Student: The target is the Imm33 domain-containing immunity protein from Cobetia, and the binder is a nanobody. Residues are numbered straight along each chain, not by an antibody scheme.
Target sequence: MVLSELQIAMCEKHDAEYKPCMLSEIAGVAIDTVGLQPIQGVRLEGVKGETGWYLWAGDYSDTDDFFKPVHLEHIDKFFPEVKSYLGLGAGYKFIIDDEGYEDVWYEGCS
Starting binder: QVQLVESGGGLVQPGGSLRLSCAASGFTFSNYWMNWYRQVPGQGLEWVTSIIPAGYTFYADSVKGRFTVSRDNPKSTVSLQMNSLKPEDTGVYYCMAEIRSRNREEHWGQGTQVTVSS

The predicted pose of the binder on its target:
């Protein structure tokens, strides 16, 4: 799902070009972390069929299947809070919590 | 108690390679975002590369394709393989560990000198 107006506004806030995802594309989602805080995301360069987004909450666990493939159309089931950030391009990262904390940044050139 | 110790710097000719290491102690390493920065004489700190807890890596354009960062969470170490070194890579390389949150944490090592010269 793409919330284009909210995503465009987030991109404008961070001087980022809008890079929307298709609902049929896959993100890596740590399903077992739903309900934890903070929620974190990073966007890598994606290949065909993949958004490049990896999303989790709380602590990272070093297990082989920590991230599960999830079609973006199902993201509301896991992390509805992230939708406005998903138009940020590869190299962007975010950390948000349920008390209004928001950190969005780019690491590729600085 | 928190400690980051860099090693592996030295003098190398242009086109050569070095492998830096950063050993961490005093904190739960696997939750930290790990970074390398460098200080070129007379300039500010320059971000070089990051590796997040999940092992995904990000690079400054100036080093992309030549440098490779990796982490070993069980051993609490980060490594930086530097290939095809150029004189402009000369500087003091610092390891930095951070938690990015409401209560942000940053920890810096003492640095290790890398000199690329004929």
């Amino acid at each position: 799902m793409v919330l284009s107006e909210l995503q465009i506004a987030m991109c404008e806030k961070h001087d980022a070009e809008y890079k929307p995802c298709m609902l049929s594309e896959i993100a890596g989602v740590a399903i077992d972390t739903v309900g934890l805080q903070p929620i974190q995301g990073v966007r890598l360069e994606g290949v065909k069929g993949e958004t490049g987004w990896y999303l989790w909450a709380g602590d990272y666990s070093d297990t082989d299947d920590f991230f599960k493939p999830v079609h973006l159309e199902h993201i509301d089931k896991f992390f509805p809070e992230v939708k406005s950030y998903l138009g940020l391009g590869a190299g962007y990262k975010f950390i948000i919590d349920d008390e209004g904390y928001e950190d969005v940044w780019y690491e590729g050139c600085s | 108690q928190v400690q980051l110790v860099e090693s592996g710097g030295g003098l190398v000719q242009p086109g050569g390679s070095l492998r830096l290491s950063c050993a961490a102690s005093g904190f739960t390493f696997s939750n930290y975002w790990m970074n390398w920065y460098r200080q070129v004489p007379g300039q500010g700190l320059e971000w070089v590369t990051s590796i997040i807890p999940a092992g995904y890596t990000f690079y400054a354009d100036s080093v992309k394709g030549r440098f490779t960062v990796s982490r070993d969470n069980p051993k609490s170490t980060v490594s930086l393989q530097m290939n095809s070194l150029k004189p402009e890579d000369t500087g003091v390389y610092y390891c930095m560990a951070e938690i990015r949150s409401r209560n942000r944490e940053e920890h810096w090592g003492q640095g290790t000198q890398v000199t690329v010269s004929s």

Tutor: Everything here, structures and outcomes alike, is computed by a structure prediction model, and no experiment has tested it.

Student: First, Arg100Trp, in CDR3. The binder's Arg100 forms a salt bridge with the target's Asp103 and packs against its Trp105. I'd be much obliged if you could tell me whether Arg100Trp improves the affinity of this binder for the target.

Tutor: No, predicted affinity drops, so the starting design remains the current lead. The model can't place Trp100 with confidence. A likely reason is charge: tryptophan could stack on an aromatic neighbor, but it can't pair with Asp103's negative charge.

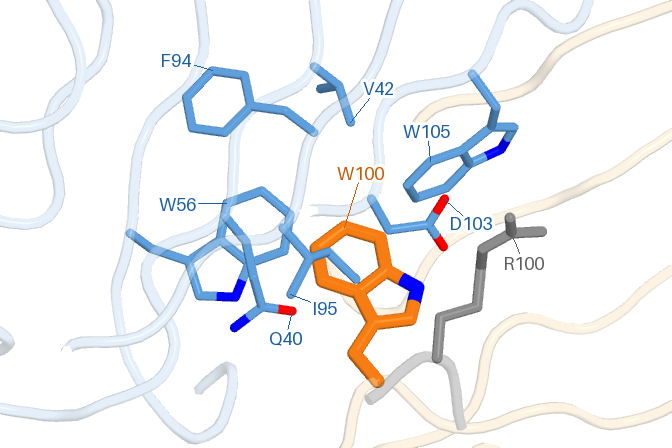
Arg100Trp laid onto the earlier design's pose, with the old side chain in gray, the new one in orange and target residues, including Asp103 and Trp105, in blue. Dashes in these pictures mark polar contacts in a single prediction; the description keeps to bonds found in a majority of the models.

Student: Next is Ala54Ile in CDR2. Ala54 is a small residue resting against the target's Tyr60 and Phe67. Were the binder to carry Ala54Ile, how would it fare against the target relative to the current lead?

Tutor: Likely worse than the lead, by the prediction, so Ala54 stays. Isoleucine gets no reliable placement. It is greasy enough for those two aromatic rings, so its extra bulk may be the problem.

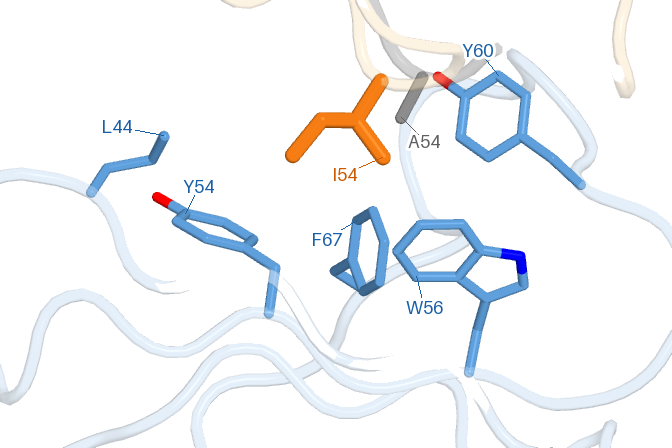
Close-up of Ala54Ile, with the target's Tyr60 and Phe67 among the residues drawn.

Student: Two positions along in CDR2, Tyr56 packs against the target's Leu44 and Tyr54. The edit is Tyr56Phe, which removes only a hydroxyl. Does it improve complementarity at the interface with the target?

Tutor: Yes, binding is predicted to improve, and Tyr56Phe is carried forward in a new lead. Phe56 keeps Leu44 and Tyr54 and adds contacts with the target's Val42 and Phe67. The likely reason is polarity: a plain aromatic ring suits these mostly greasy neighbors better than one carrying a hydroxyl.

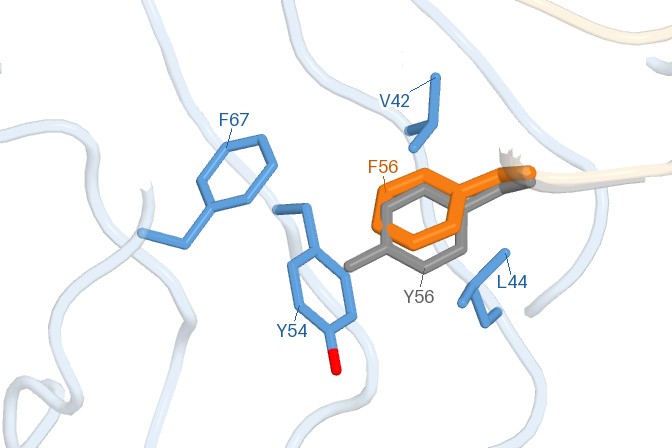
Close-up of Tyr56Phe, with the target's Val42, Leu44, Tyr54 and Phe67.

Student: In the current lead, Arg100 still pairs with the target's Asp103, and it now packs on Ile95 as well as Trp105. What does Arg100Met, a long but uncharged replacement, do to affinity?

Tutor: Predicted affinity drops, and by a large margin; the lead is unchanged. Methionine's pose is uncertain. It is flexible and greasy, which might have suited Ile95 and Trp105, but it has no charge to offer Asp103, and that probably matters more.

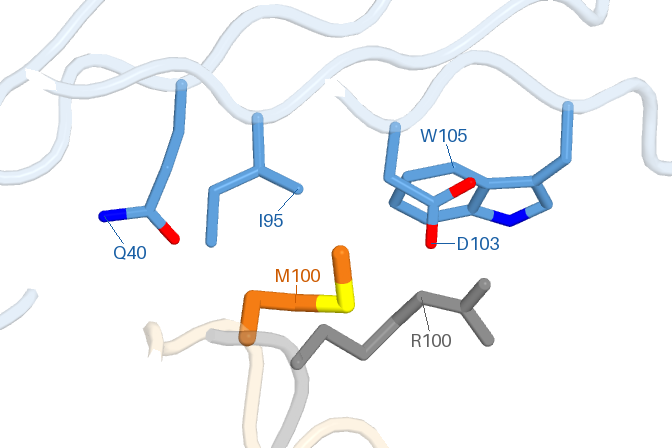
Close-up of Arg100Met, with the target's Ile95, Asp103 and Trp105 among the residues drawn.

Student: Ser50, at the start of CDR2, hydrogen-bonds to the target's Glu107. Were the binder to carry Ser50Phe, how would it fare relative to the current lead?

Tutor: Likely far worse, the model says, so Ser50 stays. Phe50 has no dependable pose. Phenylalanine is much larger than serine and its side chain can't hydrogen-bond to Glu107, so size, lost polarity or both could be to blame.

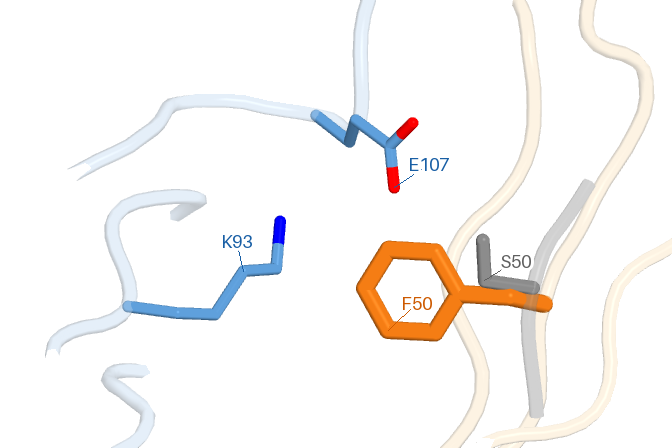
Close-up of Ser50Phe, with the target's Lys93 and Glu107.

Student: Back to Arg100, with its salt bridge to Asp103 and its packing on Ile95 and Trp105. Arg100Tyr brings an aromatic ring with a polar tip. Is binding improved?

Tutor: No, binding is predicted to worsen, and severely. The lead keeps its arginine. Tyr100 can't be placed with confidence either. Its hydroxyl is polar but normally uncharged, so it probably can't replace arginine's positive charge beside Asp103.

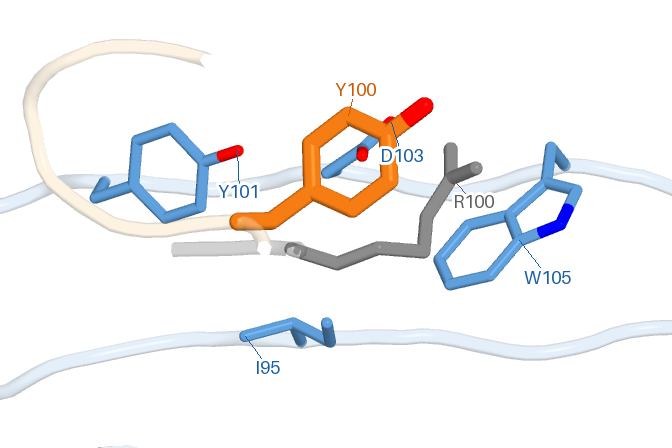
Arg100Tyr laid onto the earlier design's pose, with the target's Ile95, Tyr101, Asp103 and Trp105.

Student: Arg102, also in CDR3, makes salt bridges with the target's Asp97 and Glu99, hydrogen-bonds to the backbone of Glu99 and packs on Tyr101. Does Arg102Tyr raise the affinity?

Tutor: No, predicted affinity drops, and Arg102 is kept. Here the new residue does have a pose: Tyr102 hydrogen-bonds to the backbone of Glu99 and Tyr101 and packs on both residues. What disappears is the pair of salt bridges, and losing a positive charge next to two acids is the likely cost.

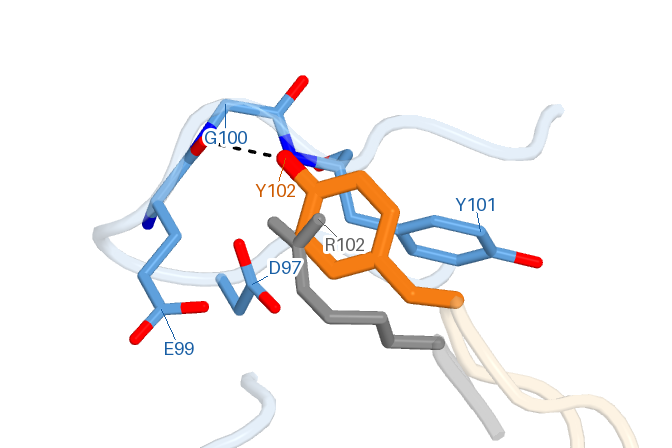
Close-up of Arg102Tyr, with the target's Asp97, Glu99, Gly100 and Tyr101.

Student: Tyr59, near the end of CDR2, packs on the target's Ser110. Were the binder to carry Tyr59Phe, how would it compare with the current lead?

Tutor: Likely on par with it, according to the prediction, so the edit isn't adopted. Phe59 still packs on Ser110, and the few contacts that shift nearby are minor. The tyrosine's hydroxyl seems to contribute little here.

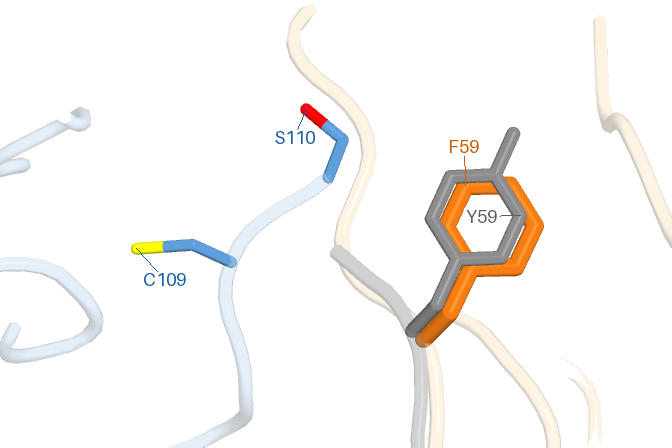
Close-up of Tyr59Phe, with the target's Cys109 and Ser110.

Student: Arg100Trp was tried on the starting design; this round repeats it on the current lead, which has Phe56. Arg100 again holds Asp103 and packs on Ile95 and Trp105. Does the edit improve complementarity now?

Tutor: No, binding is predicted to be far worse than the lead's, so Arg100 remains. Once more, tryptophan has no trustworthy pose. The change at position 56 doesn't rescue it, which fits the idea that Asp103 calls for a positive charge.

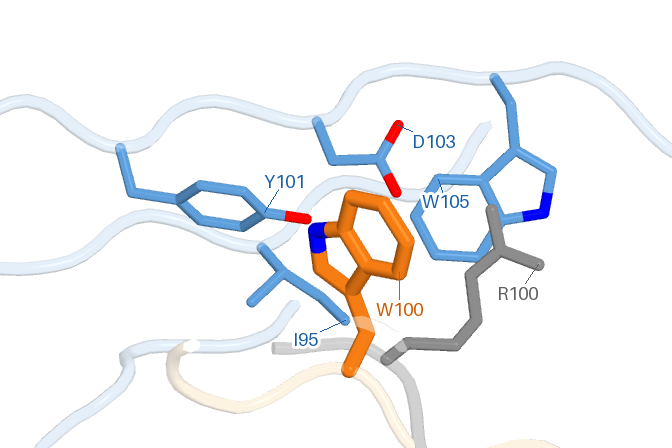
Arg100Trp laid onto the earlier design's pose, with the target's Ile95, Tyr101, Asp103 and Trp105.

Student: Ser50 again, with its hydrogen bond to the target's Glu107. This edit is Ser50Asn, a somewhat larger side chain that is still polar. What happens to affinity?

Tutor: Predicted affinity improves greatly, and Ser50Asn joins Tyr56Phe in the lead. Asn50 still hydrogen-bonds to Glu107, so that contact alone doesn't explain the gain. Around it, the binder's Phe58 now packs on the target's Cys109, and Tyr59 makes a backbone-to-backbone hydrogen bond with the same residue. Perhaps the larger polar side chain helps this part of CDR2 settle.

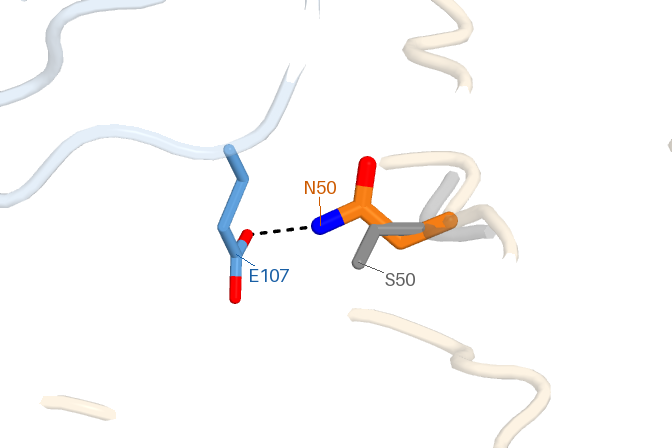
Close-up of Ser50Asn, with the target's Glu107.

Student: Thr57 in CDR2 only grazes the target's Cys109 and Ser110. Were the binder to carry Thr57Ile, similar in shape but without the hydroxyl, how would it fare?

Tutor: Likely worse than the current lead, the model predicts, and Thr57 stays. Ile57 grazes the same two residues, so the contacts don't explain the loss.

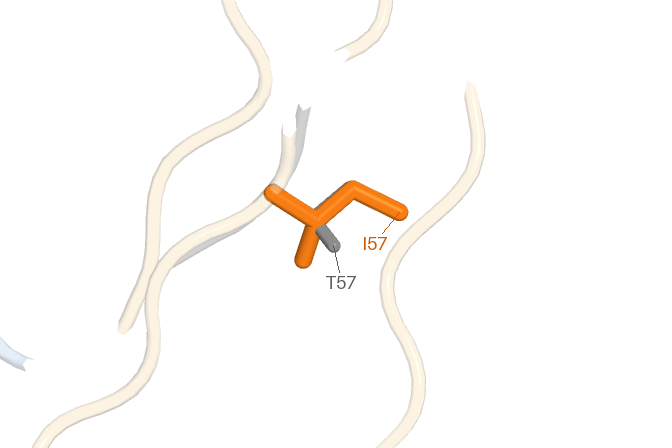
Close-up of Thr57Ile, with no target residue close enough to be drawn.

Student: Tyr59 now has that backbone-to-backbone hydrogen bond with the target's Cys109. Does Tyr59Ile, which swaps the ring for a branched greasy chain, improve binding?

Tutor: Yes, binding is predicted to improve, and Tyr59Ile is carried forward alongside Ser50Asn and Tyr56Phe. Ile59's backbone bonds to that of Gly108 instead, and its side chain packs on Ser110. Next door, Thr57 gains hydrogen bonds to Ser110. A more compact side chain may let this strip sit better against the target.

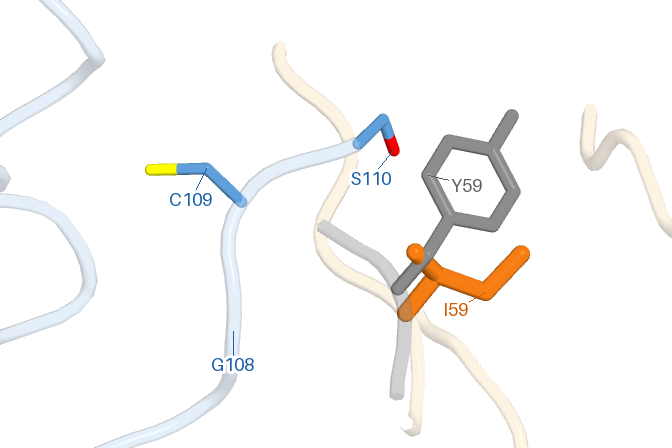
Close-up of Tyr59Ile, with the target's Gly108, Cys109 and Ser110.

Student: Phe56 packs on the target's Val42, Leu44, Tyr54 and Phe67. This round puts the original residue back: Phe56Tyr, in the current lead. Does affinity go up?

Tutor: No, predicted affinity drops sharply, and Phe56 stays. Tyr56 keeps Leu44, Tyr54 and Phe67 but loses Val42, while a few contacts appear elsewhere without making up for it. As before, the added hydroxyl probably suits this greasy patch poorly.

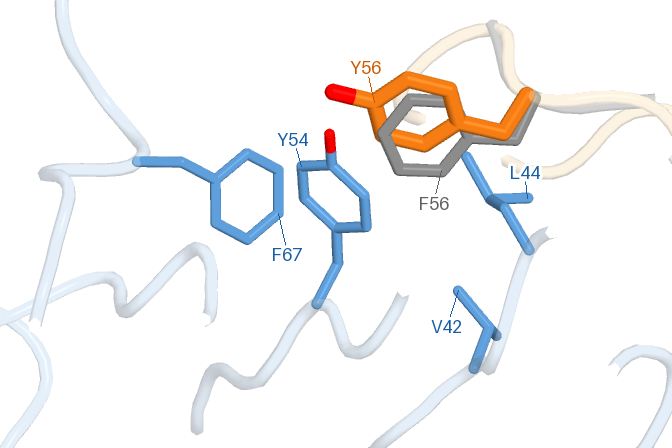
Close-up of Phe56Tyr, with the target's Val42, Leu44, Tyr54 and Phe67.

Student: Phe58 in CDR2 touches a lot of the target: Val42, Leu44, Lys93, Glu107, Gly108 and Cys109. Were the binder to carry Phe58Ile, how would it do against the current lead?

Tutor: Likely far worse, by the model's reckoning, so the phenylalanine is kept. Ile58 has no confident placement. Isoleucine is greasy too, but smaller and not aromatic, and it probably can't span so many neighbors.

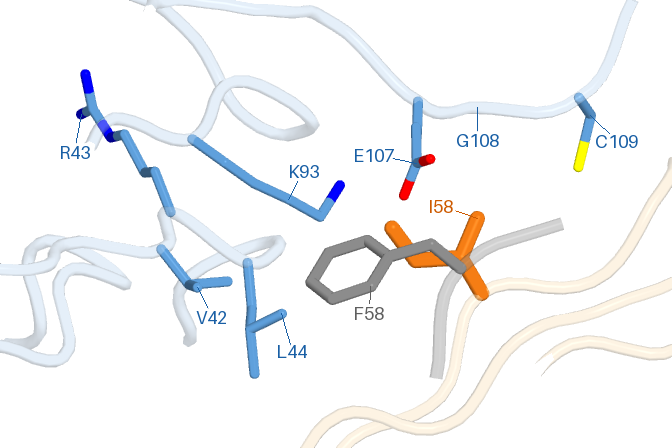
Close-up of Phe58Ile, with the target's Val42, Leu44, Lys93, Glu107, Gly108 and Cys109 among the residues drawn.

Student: Arg100Tyr returns, this time on a lead that also has Asn50 and Ile59. Arg100 pairs with the target's Asp103 and packs on Trp105. Is complementarity any better with tyrosine?

Tutor: No, binding is again predicted to be far worse, and Arg100 holds its place. The model remains unsure where Tyr100 goes. The missing positive charge is still the simplest explanation.

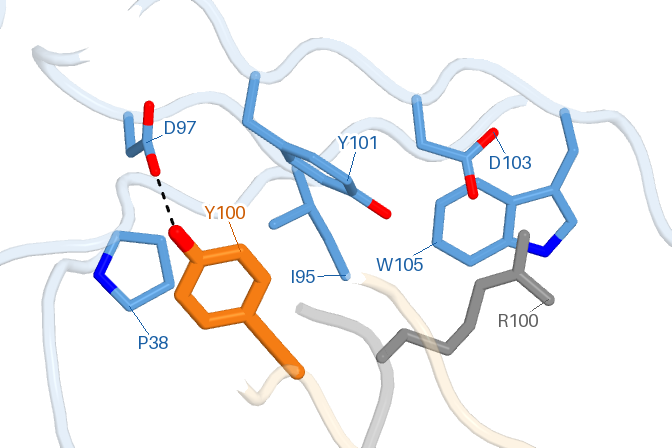
Close-up of Arg100Tyr, with the target's Asp103 and Trp105 among the residues drawn.

Student: Ile59 bonds through its backbone to the target's Gly108 and packs on Ser110. Ile59Val trims the side chain by one carbon. What does that do to affinity?

Tutor: Predicted affinity drops, so Ile59 stays. Val59 merely skims Gly108 and Cys109; the backbone bond and the packing on Ser110 are both gone. The shorter side chain probably reaches too little of the target.

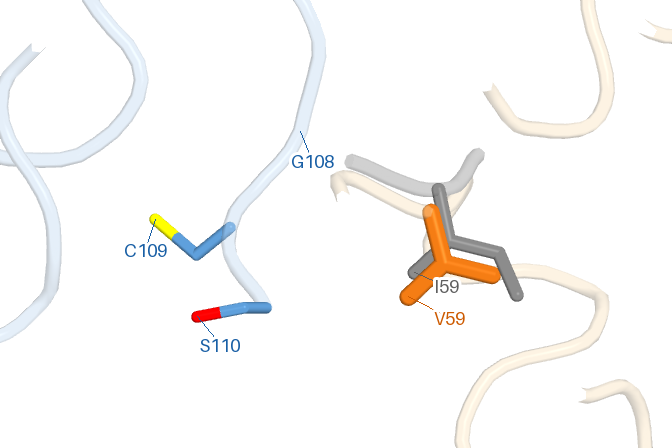
Close-up of Ile59Val, with the target's Gly108, Cys109 and Ser110.

Student: Phe56 once more, packed on Val42, Leu44, Tyr54 and Phe67. Were the binder to carry Phe56Val, how would it fare?

Tutor: Likely far worse than the current lead, the prediction says, and the edit is dropped. Val56 packs only on Leu44. Valine is greasy but small and has no ring, so it probably leaves much of the patch uncovered.

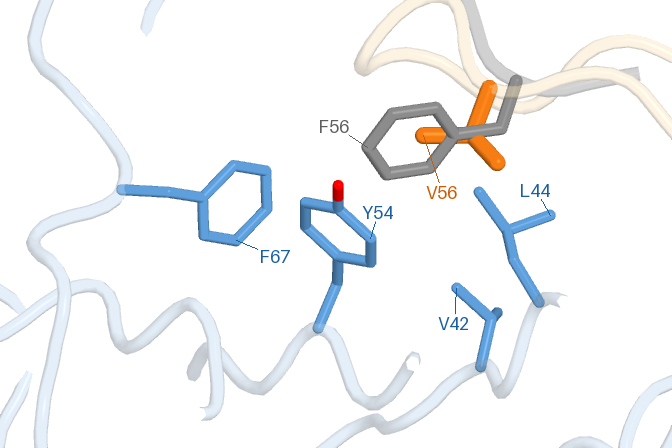
Close-up of Phe56Val, with the target's Val42, Leu44, Tyr54 and Phe67.

Student: Which design stands at the end?

Tutor: The lead carrying Ser50Asn, Tyr56Phe and Tyr59Ile, which is predicted to bind far better than the starting design.
Final binder: QVQLVESGGGLVQPGGSLRLSCAASGFTFSNYWMNWYRQVPGQGLEWVTNIIPAGFTFIADSVKGRFTVSRDNPKSTVSLQMNSLKPEDTGVYYCMAEIRSRNREEHWGQGTQVTVSS

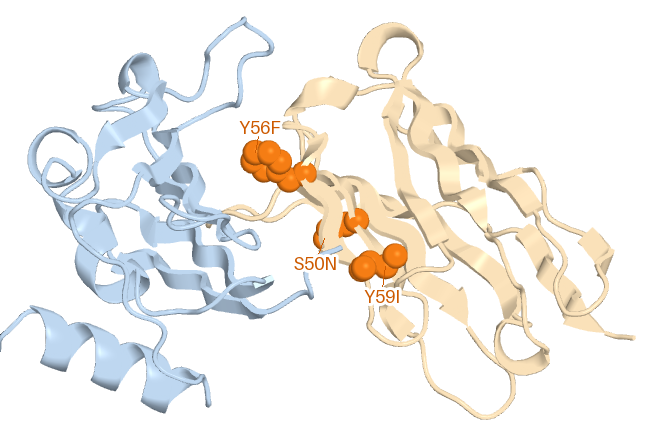
The whole final complex, target in pale blue and binder in pale orange, with the side chains that differ from the start as orange spheres.

Student: So what does this target want from a binder?

Tutor: The predictions favor a greasy, aromatic center flanked by charge. At 56, phenylalanine fills the patch formed by the target's Val42, Leu44, Tyr54 and Phe67; avoid a hydroxyl or a small side chain there. Keep phenylalanine at 58 too, since isoleucine fails, though nothing else was tried.

In CDR3, keep arginine at 100 to face Asp103: tryptophan, tyrosine and methionine all do worse. Arginine also looks best at 102, beside Asp97 and Glu99, on the evidence of one replacement.

At 50, facing Glu107, choose a modest polar side chain. Asparagine beats serine, and bulky phenylalanine does badly. At 59, isoleucine beats tyrosine and valine, while phenylalanine merely matched tyrosine in an earlier lead. Keep alanine at 54, where isoleucine seems too bulky, and threonine at 57, though the reason there is unclear.